Client: The target is a DNA-binding MarR family transcriptional regulator from Alphaproteobacteria.

Target sequence: MPAELRPSQALRLWHDVTLDLVRDTEHDLSARQMAVLLTIYLDLPPHTVRGLAEKLGVTKPAITRALDTMGRLGLVSRHRDPADRRNVVIQRTLAGALAVERLGDIVIARHRELPL

Starting minibinder: RSRREDEEADAAAAPENEARLASLGFRPGEPVESVEVANAYASLLNDAILTAKLPSTRRRYKELLYQTARSYRALERRLAQ

The predicted pose of the binder on its target:
Amino acid sequence: MPAELRPSQALRLWHDVTLDLVRDTEHDLSARQMAVLLTIYLDLPPHTVRGLAEKLGVTKPAITRALDTMGRLGLVSRHRDPADRRNVVIQRTLAGALAVERLGDIVIARHRELPL
Amino acid sequence: RSRREDEEADAAAAPENEARLASLGFRPGEPVESVEVANAYASLLNDAILTAKLPSTRRRYKELLYQTARSYRALERRLAQ
């Protein structure tokens, strides 16, 4: 995607993508939850509650609440580090990987349809 | 970035990606034995998709992810019976 987006194209892209999410998603994720999800799937592991909190600039309890919701939806899983039981490690799941790929497909499709 | 450089990068990464999948027991078209195995395949394929330079390379790994999903759904149906 080498072409630079104009401001109006960027806003149209964002609008079209978010509208698709509203219409077609099985999960109604908040912006924070989406940011946590994408960070887990776009950055190399390991992912921890502390690391996510630092990276996103939010509190650890806020990260934990987002992970609780996404865990119930099957989009991530959690376990304690056997070497340090205080350390909660987040793992990717098949369902989460599929959800992230679907999001990428939506963005690509709407980018392709942008008017000049 | 030139297409030739992207082709070389993807070709250089392919043996490692294949070896990591094979070490987890991945074989195209074969059943997935557990949810833990499915998640491990998905994590490796997610990394491979993100690091791929060419659209064709991304499509190949994405197809393997979808094959994993289909194999896992078949396992789920058997266990529900």
């Amino acid at each position: 995607m080498p072409a630079e987006l104009r401001p109006s194209q960027a806003l149209r892209l964002w609008h079209d993508v978010t509208l698709d999410l509203v219409r077609d998603t099985e999960h109604d994720l908040s912006a924070r939850q989406m940011a946590v999800l994408l960070t887990i799937y776009l950055d190399l592991p390991p992912h921890t509650v502390r690391g996510l909190a630092e990276k996103l600039g939010v509190t650890k309890p806020a990260i934990t609440r987002a992970l609780d919701t996404m865990g119930r939806l099957g989009l991530v899983s959690r376990h304690r580090d056997p070497a340090d039981r205080r350390n909660v490690v987040i793992q990717r799941t098949l369902a989460g990987a599929l959800a992230v790929e679907r999001l990428g497909d939506i963005v690509i499709a709407r980018h392709r349809e942008l008017p000049l | 970035r030139s297409r030739r450089e992207d082709e070389e990068a993807d070709a250089a990464a392919a043996p490692e990606n294949e070896a990591r999948l094979a070490s987890l027991g991945f074989r195209p078209g074969e059943p997935v034995e557990s949810v833990e195995v499915a998640n491990a395949y998905a994590s490796l394929l997610n990394d491979a998709i993100l690091t791929a330079k060419l659209p064709s390379t991304r499509r190949r790994y994405k197809e393997l992810l979808y094959q994993t999903a289909r194999s896992y759904r078949a396992l789920e149906r058997r266990l529900a019976q």

Consultant: The structures and binding effects here are all model predictions, so experiments might show something different.

Client: Is Y to L at binder position 72 an upgrade?

Consultant: No, more of a predicted sidegrade, so the parent sequence stays. Both side chains rest against target L94 from helix 3, which suggests this hydrophobic contact needs no aromatic ring.

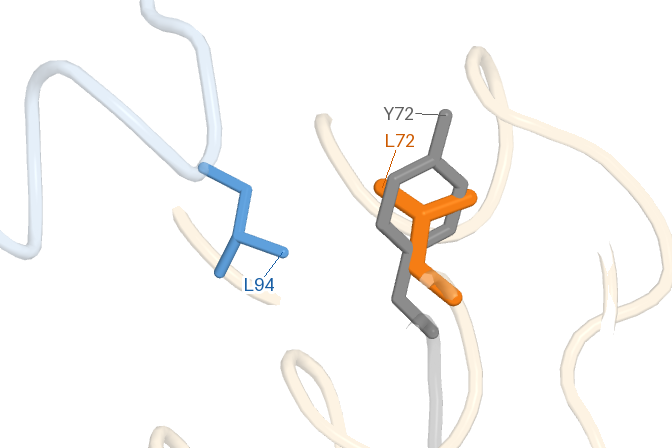
Y to L at position 72 beside target L94, with the old side chain gray, the new one orange and target residues blue. Here and below, any dashes link polar atoms that lie close in one sampled model; only those that persist from model to model count as bonds in the text.

Client: How does Y to H at position 66 affect the thermodynamic favourability of binding?

Consultant: It is predicted to go up sharply, and this becomes the parent sequence. The tyrosine in helix 3 lies against target L98, whereas histidine meets target E101 and hydrogen-bonds to it. Binder K62 also gains contact with E101. A smaller, polar ring probably suits that acidic neighbour.

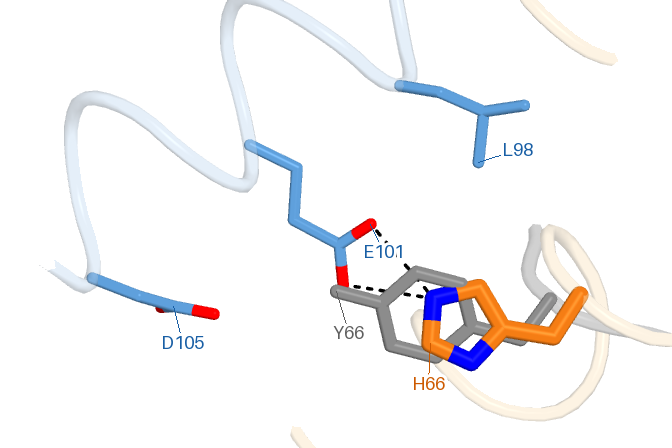
Y to H at position 66, with target L98, E101 and D105.

Client: Do S to A at position 43 and K to R at position 53 make a better or a worse binder?

Consultant: A much worse binder, by prediction. Alanine in helix 2 still touches target R92 but loses serine's hydrogen bond to it, and binder N46 loses its bond to the backbone of target Y41. Loop position 53 has no lasting target contact either way. The missing hydroxyl is a plausible cause, though the changes are not separated.

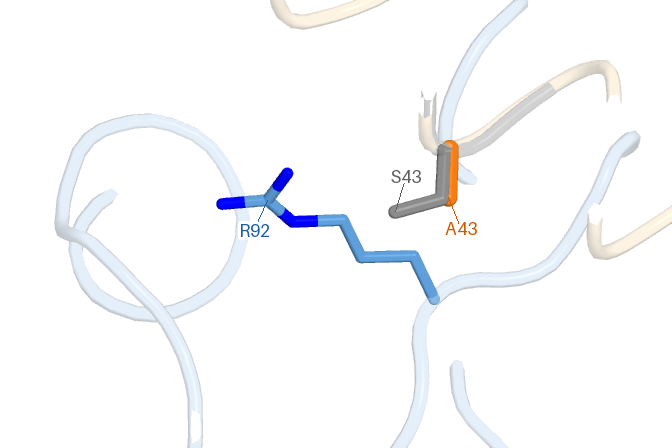
S to A at position 43, with target R92.

Client: Is binding diminished with N to H at position 39 and N to M at position 46?

Consultant: Yes, predicted binding is greatly diminished. Both lie in helix 2. Histidine preserves the contact with target T93 and the hydrogen bond to target L94's backbone. Methionine trades the bond to target Y41's backbone for contacts with target A97, V100 and E101, while binder L65 loses A97. Either change could be responsible.

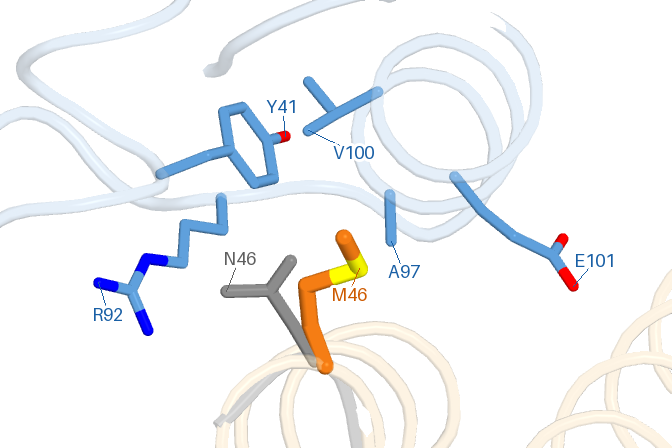
N to M at position 46, with target Y41, R92, A97, V100 and E101.

Client: Is P to V at position 28 with N to L at position 46 an upgrade?

Consultant: Yes, a predicted upgrade, and both enter the parent sequence. Leucine gives up the backbone hydrogen bond but stays against target Y41 while reaching A97, V100 and E101. Binder L65 shifts from target A97 to E101, and binder L50 loosens from target L42. Leucine may fill this largely nonpolar patch well, although the loop change at 28, without steady target contact, could also contribute.

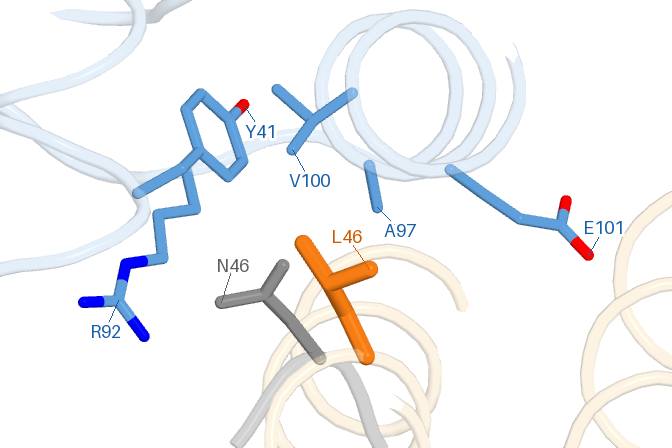
N to L at position 46, with target Y41, R92, A97, V100 and E101.

Client: What does Y to T at the binder's own position 41 do to the favourability of binding?

Consultant: It is essentially unaffected in the model, and the parent sequence stands. Neither residue at this helix 2 position engages the target consistently.

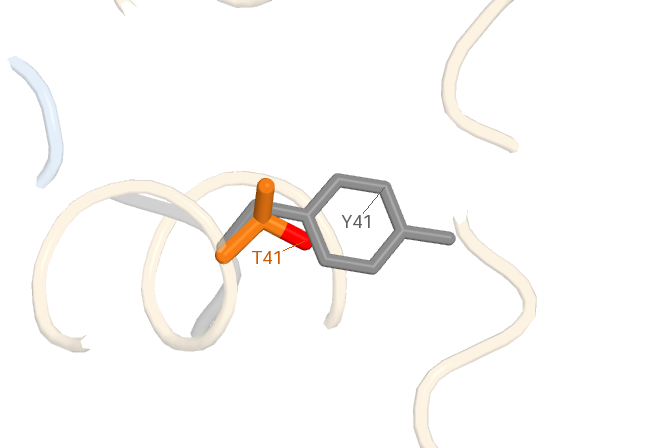
Y to T at binder position 41, with no target residue close enough to draw.

Client: Is the binder better or worse with L to M at position 46 and L to V at position 65?

Consultant: It is predicted to be much worse. Methionine keeps target Y41 and A97 but loses V100 and E101. In helix 3, leucine sits against target L98 and E101, while the shorter valine only grazes them and L94. Binder H66 also loses its close fit against E101. Looser packing may outweigh the contacts gained with target L42 and L44, but neither change can be singled out.

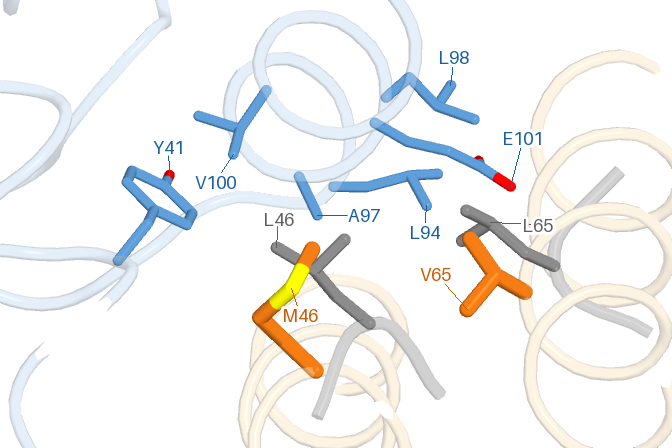
L to M at position 46 and L to V at position 65, with target Y41, L94, A97, L98, V100 and E101.

Client: Does A to E at position 9 diminish binding?

Consultant: No, expected binding is undiminished, though no better, so the parent sequence stays. This helix 1 position has no steady target contact before or after.

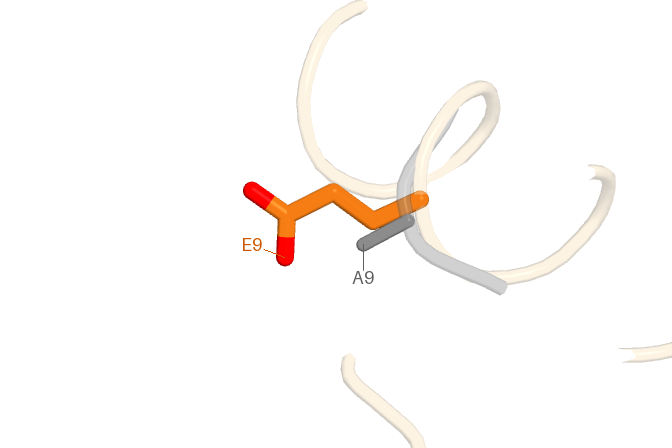
A to E at position 9, with no target residue within drawing range.

Client: Are K to Y at position 62 and A to G at position 69 an upgrade?

Consultant: No, a large predicted downgrade. In the parent sequence, binder K62 forms salt bridges with target E101 and D105, and binder A69 nestles against target L94 and L98. The variant cannot be placed reliably, so its contacts are unknown. Losing the charge could hurt, as could glycine's tendency to destabilize helices.

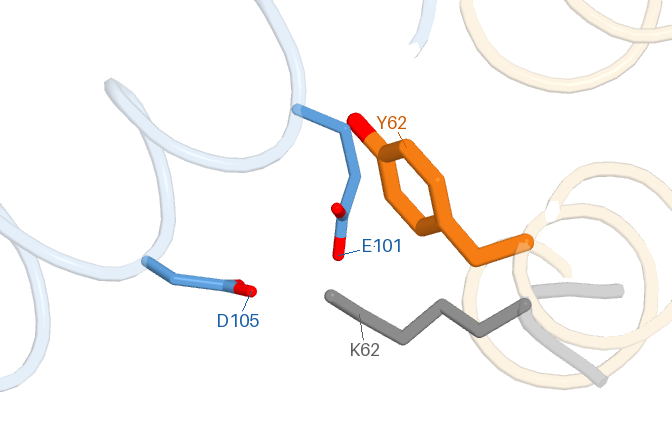
K to Y at position 62, with target E101 and D105.

Client: How does the favourability of binding respond to E to Q at position 76?

Consultant: It is predicted to stay about level, and the change is not kept. Charged or neutral, this helix 3 residue makes no persistent contact with the target.

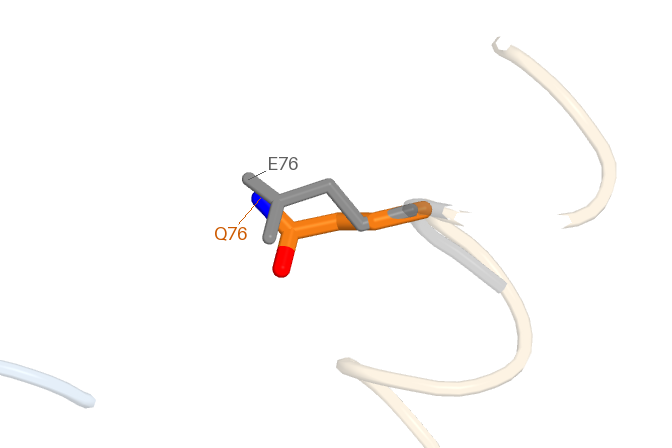
E to Q at position 76, with no target residue near enough to show.

Client: Do L to R at position 46 and K to R at position 62 give a better or a worse binder?

Consultant: A worse binder, as modelled. Binder R46 hydrogen-bonds to target Y41's backbone, touches R92 and pairs with E101, but leaves A97 and V100. Binder R62 keeps the salt bridge to target E101 and loses the one to D105, while binder H66 loses E101 altogether. The arginines may crowd histidine out, so new polar contacts can come at the cost of existing ones.

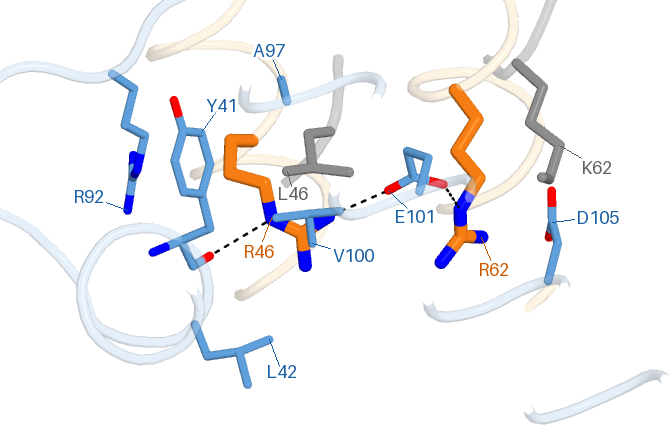
L to R at position 46 and K to R at position 62, with target Y41, L42, R92, A97, V100, E101 and D105.

Client: Is binding diminished by S to D at position 43?

Consultant: No, computed binding is about the same, and the parent sequence keeps serine. Aspartate replaces the hydrogen bond to target R92 with a salt bridge, but binder D47 loses its own bridge to R92, and binder L46 loses target Y41. The gain and losses seem to cancel.

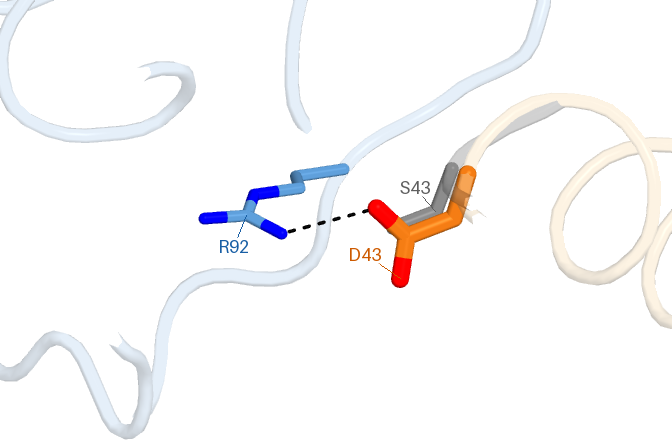
S to D at position 43, with target R92.

Client: Is L to I at position 46 with L to E at position 50 an upgrade?

Consultant: No, this round is a predicted downgrade. Isoleucine touches target R92 in place of Y41, A97, V100 and E101. Further along helix 2, binder L50 only brushes target Y41 and L42, whereas glutamate lies against L42. Isoleucine's branching near the backbone may fit poorly, or a charge may be unwelcome beside that leucine.

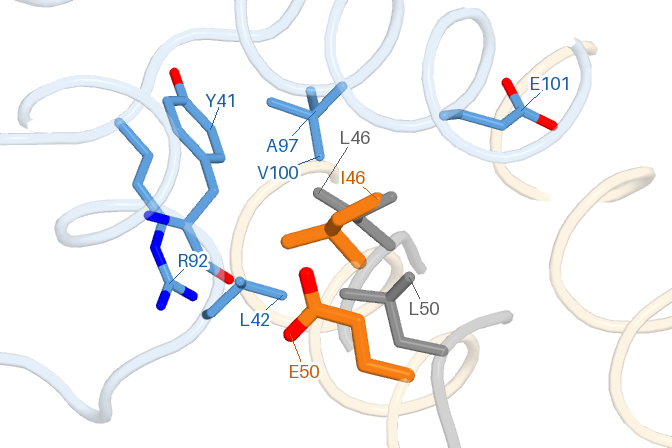
L to I at position 46 and L to E at position 50, with target Y41, L42, R92, A97, V100 and E101.

Client: How is the favourability of binding affected by A to L at binder position 42?

Consultant: It goes down steeply in the prediction. Alanine in helix 2 tucks against target L94, and with leucine no dependable bound arrangement emerges. There is probably too little room for it.

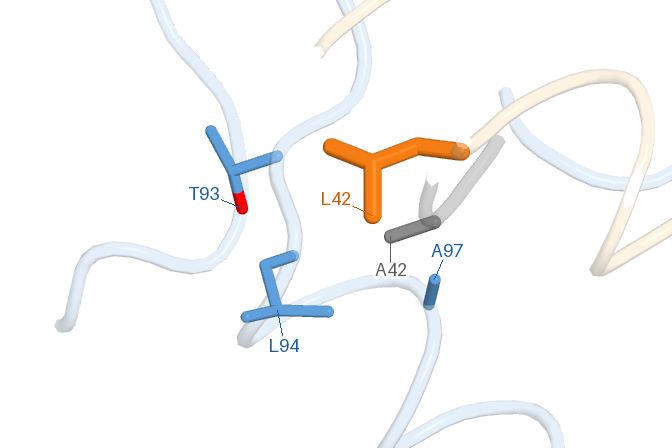
A to L at binder position 42, with target T93, L94 and A97.

Client: Does A to I at position 42 make the binder better or worse?

Consultant: Much worse, the model predicts. Alanine's contact with target L94 again gives way to an uncertain placement. Two differently shaped hydrophobic residues fare alike, which points to size as the problem.

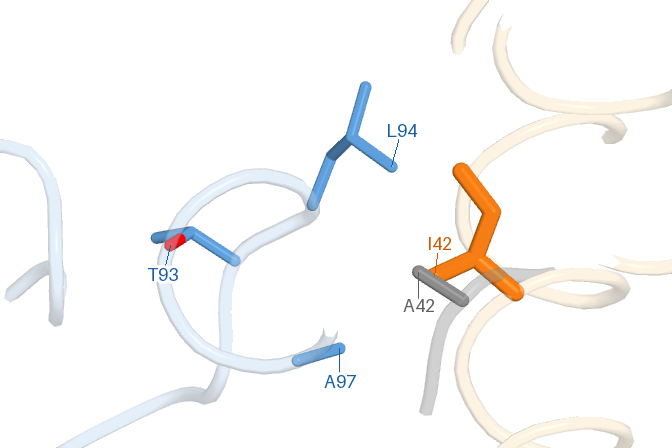
A to I at binder position 42, with target T93, L94 and A97.

Client: Is binding diminished with L to K at position 65?

Consultant: Yes, predicted binding is greatly diminished. Lysine retains contact with target L98 and E101, adding a salt bridge to E101 and a hydrogen bond to target A97's backbone, while binder H66 no longer presses against E101. These contacts alone hardly explain the drop. Partly burying a charge may cost more than the new bonds repay.

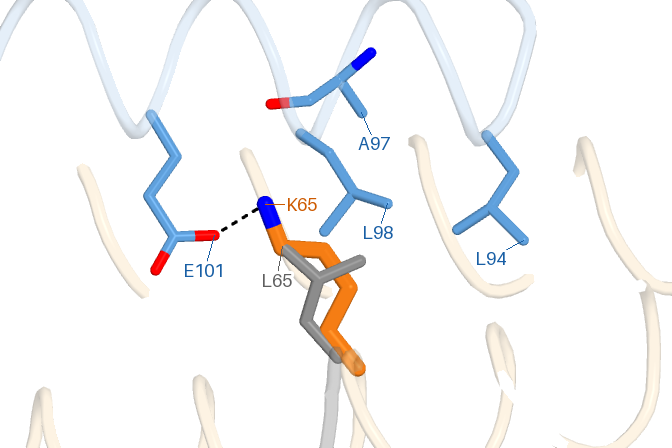
L to K at position 65, with target L94, A97, L98 and E101.

Client: Which design comes out best overall?

Consultant: The one carrying Y to H at position 66, P to V at position 28 and N to L at position 46. It is predicted to bind far better than the start, with a confidently modelled interface.

Final sequence: RSRREDEEADAAAAPENEARLASLGFRVGEPVESVEVANAYASLLLDAILTAKLPSTRRRYKELLHQTARSYRALERRLAQ

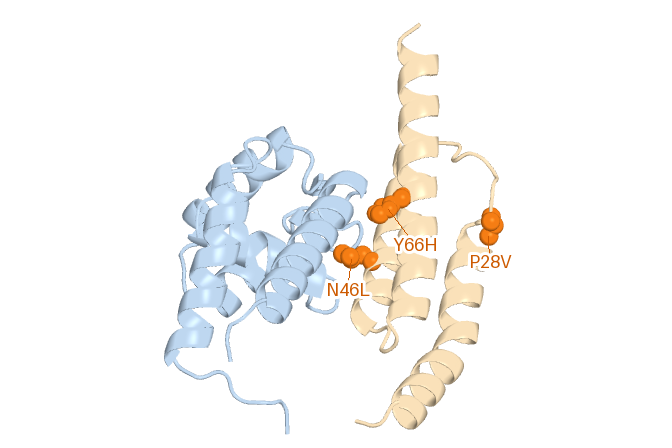
The final complex, with the target pale blue, the binder pale orange and side chains that differ from the start as orange spheres.

Client: What does this target want from a binder?

Consultant: The predictions favor close nonpolar packing from helices 2 and 3, bordered by polar partners. Binder A42, A69 and Y72 cover target L94, with leucine also acceptable at 72. Binder L65 meets target L98, and binder L46 spans target Y41, A97, V100 and E101. Around these, binder H66 hydrogen-bonds to target E101, binder K62 pairs with target E101 and D105, and binder N39 bonds to target L94's backbone. Target R92 is met by binder S43 and D47, or by aspartate at 43.

The predictions argue against bulky residues at binder position 42 and lysine at 65. Less certainly, because they come only in paired changes, they disfavor alanine at 43, methionine, isoleucine or arginine at 46, valine at 65, and replacing binder K62 or A69. Single changes away from the interface make little predicted difference.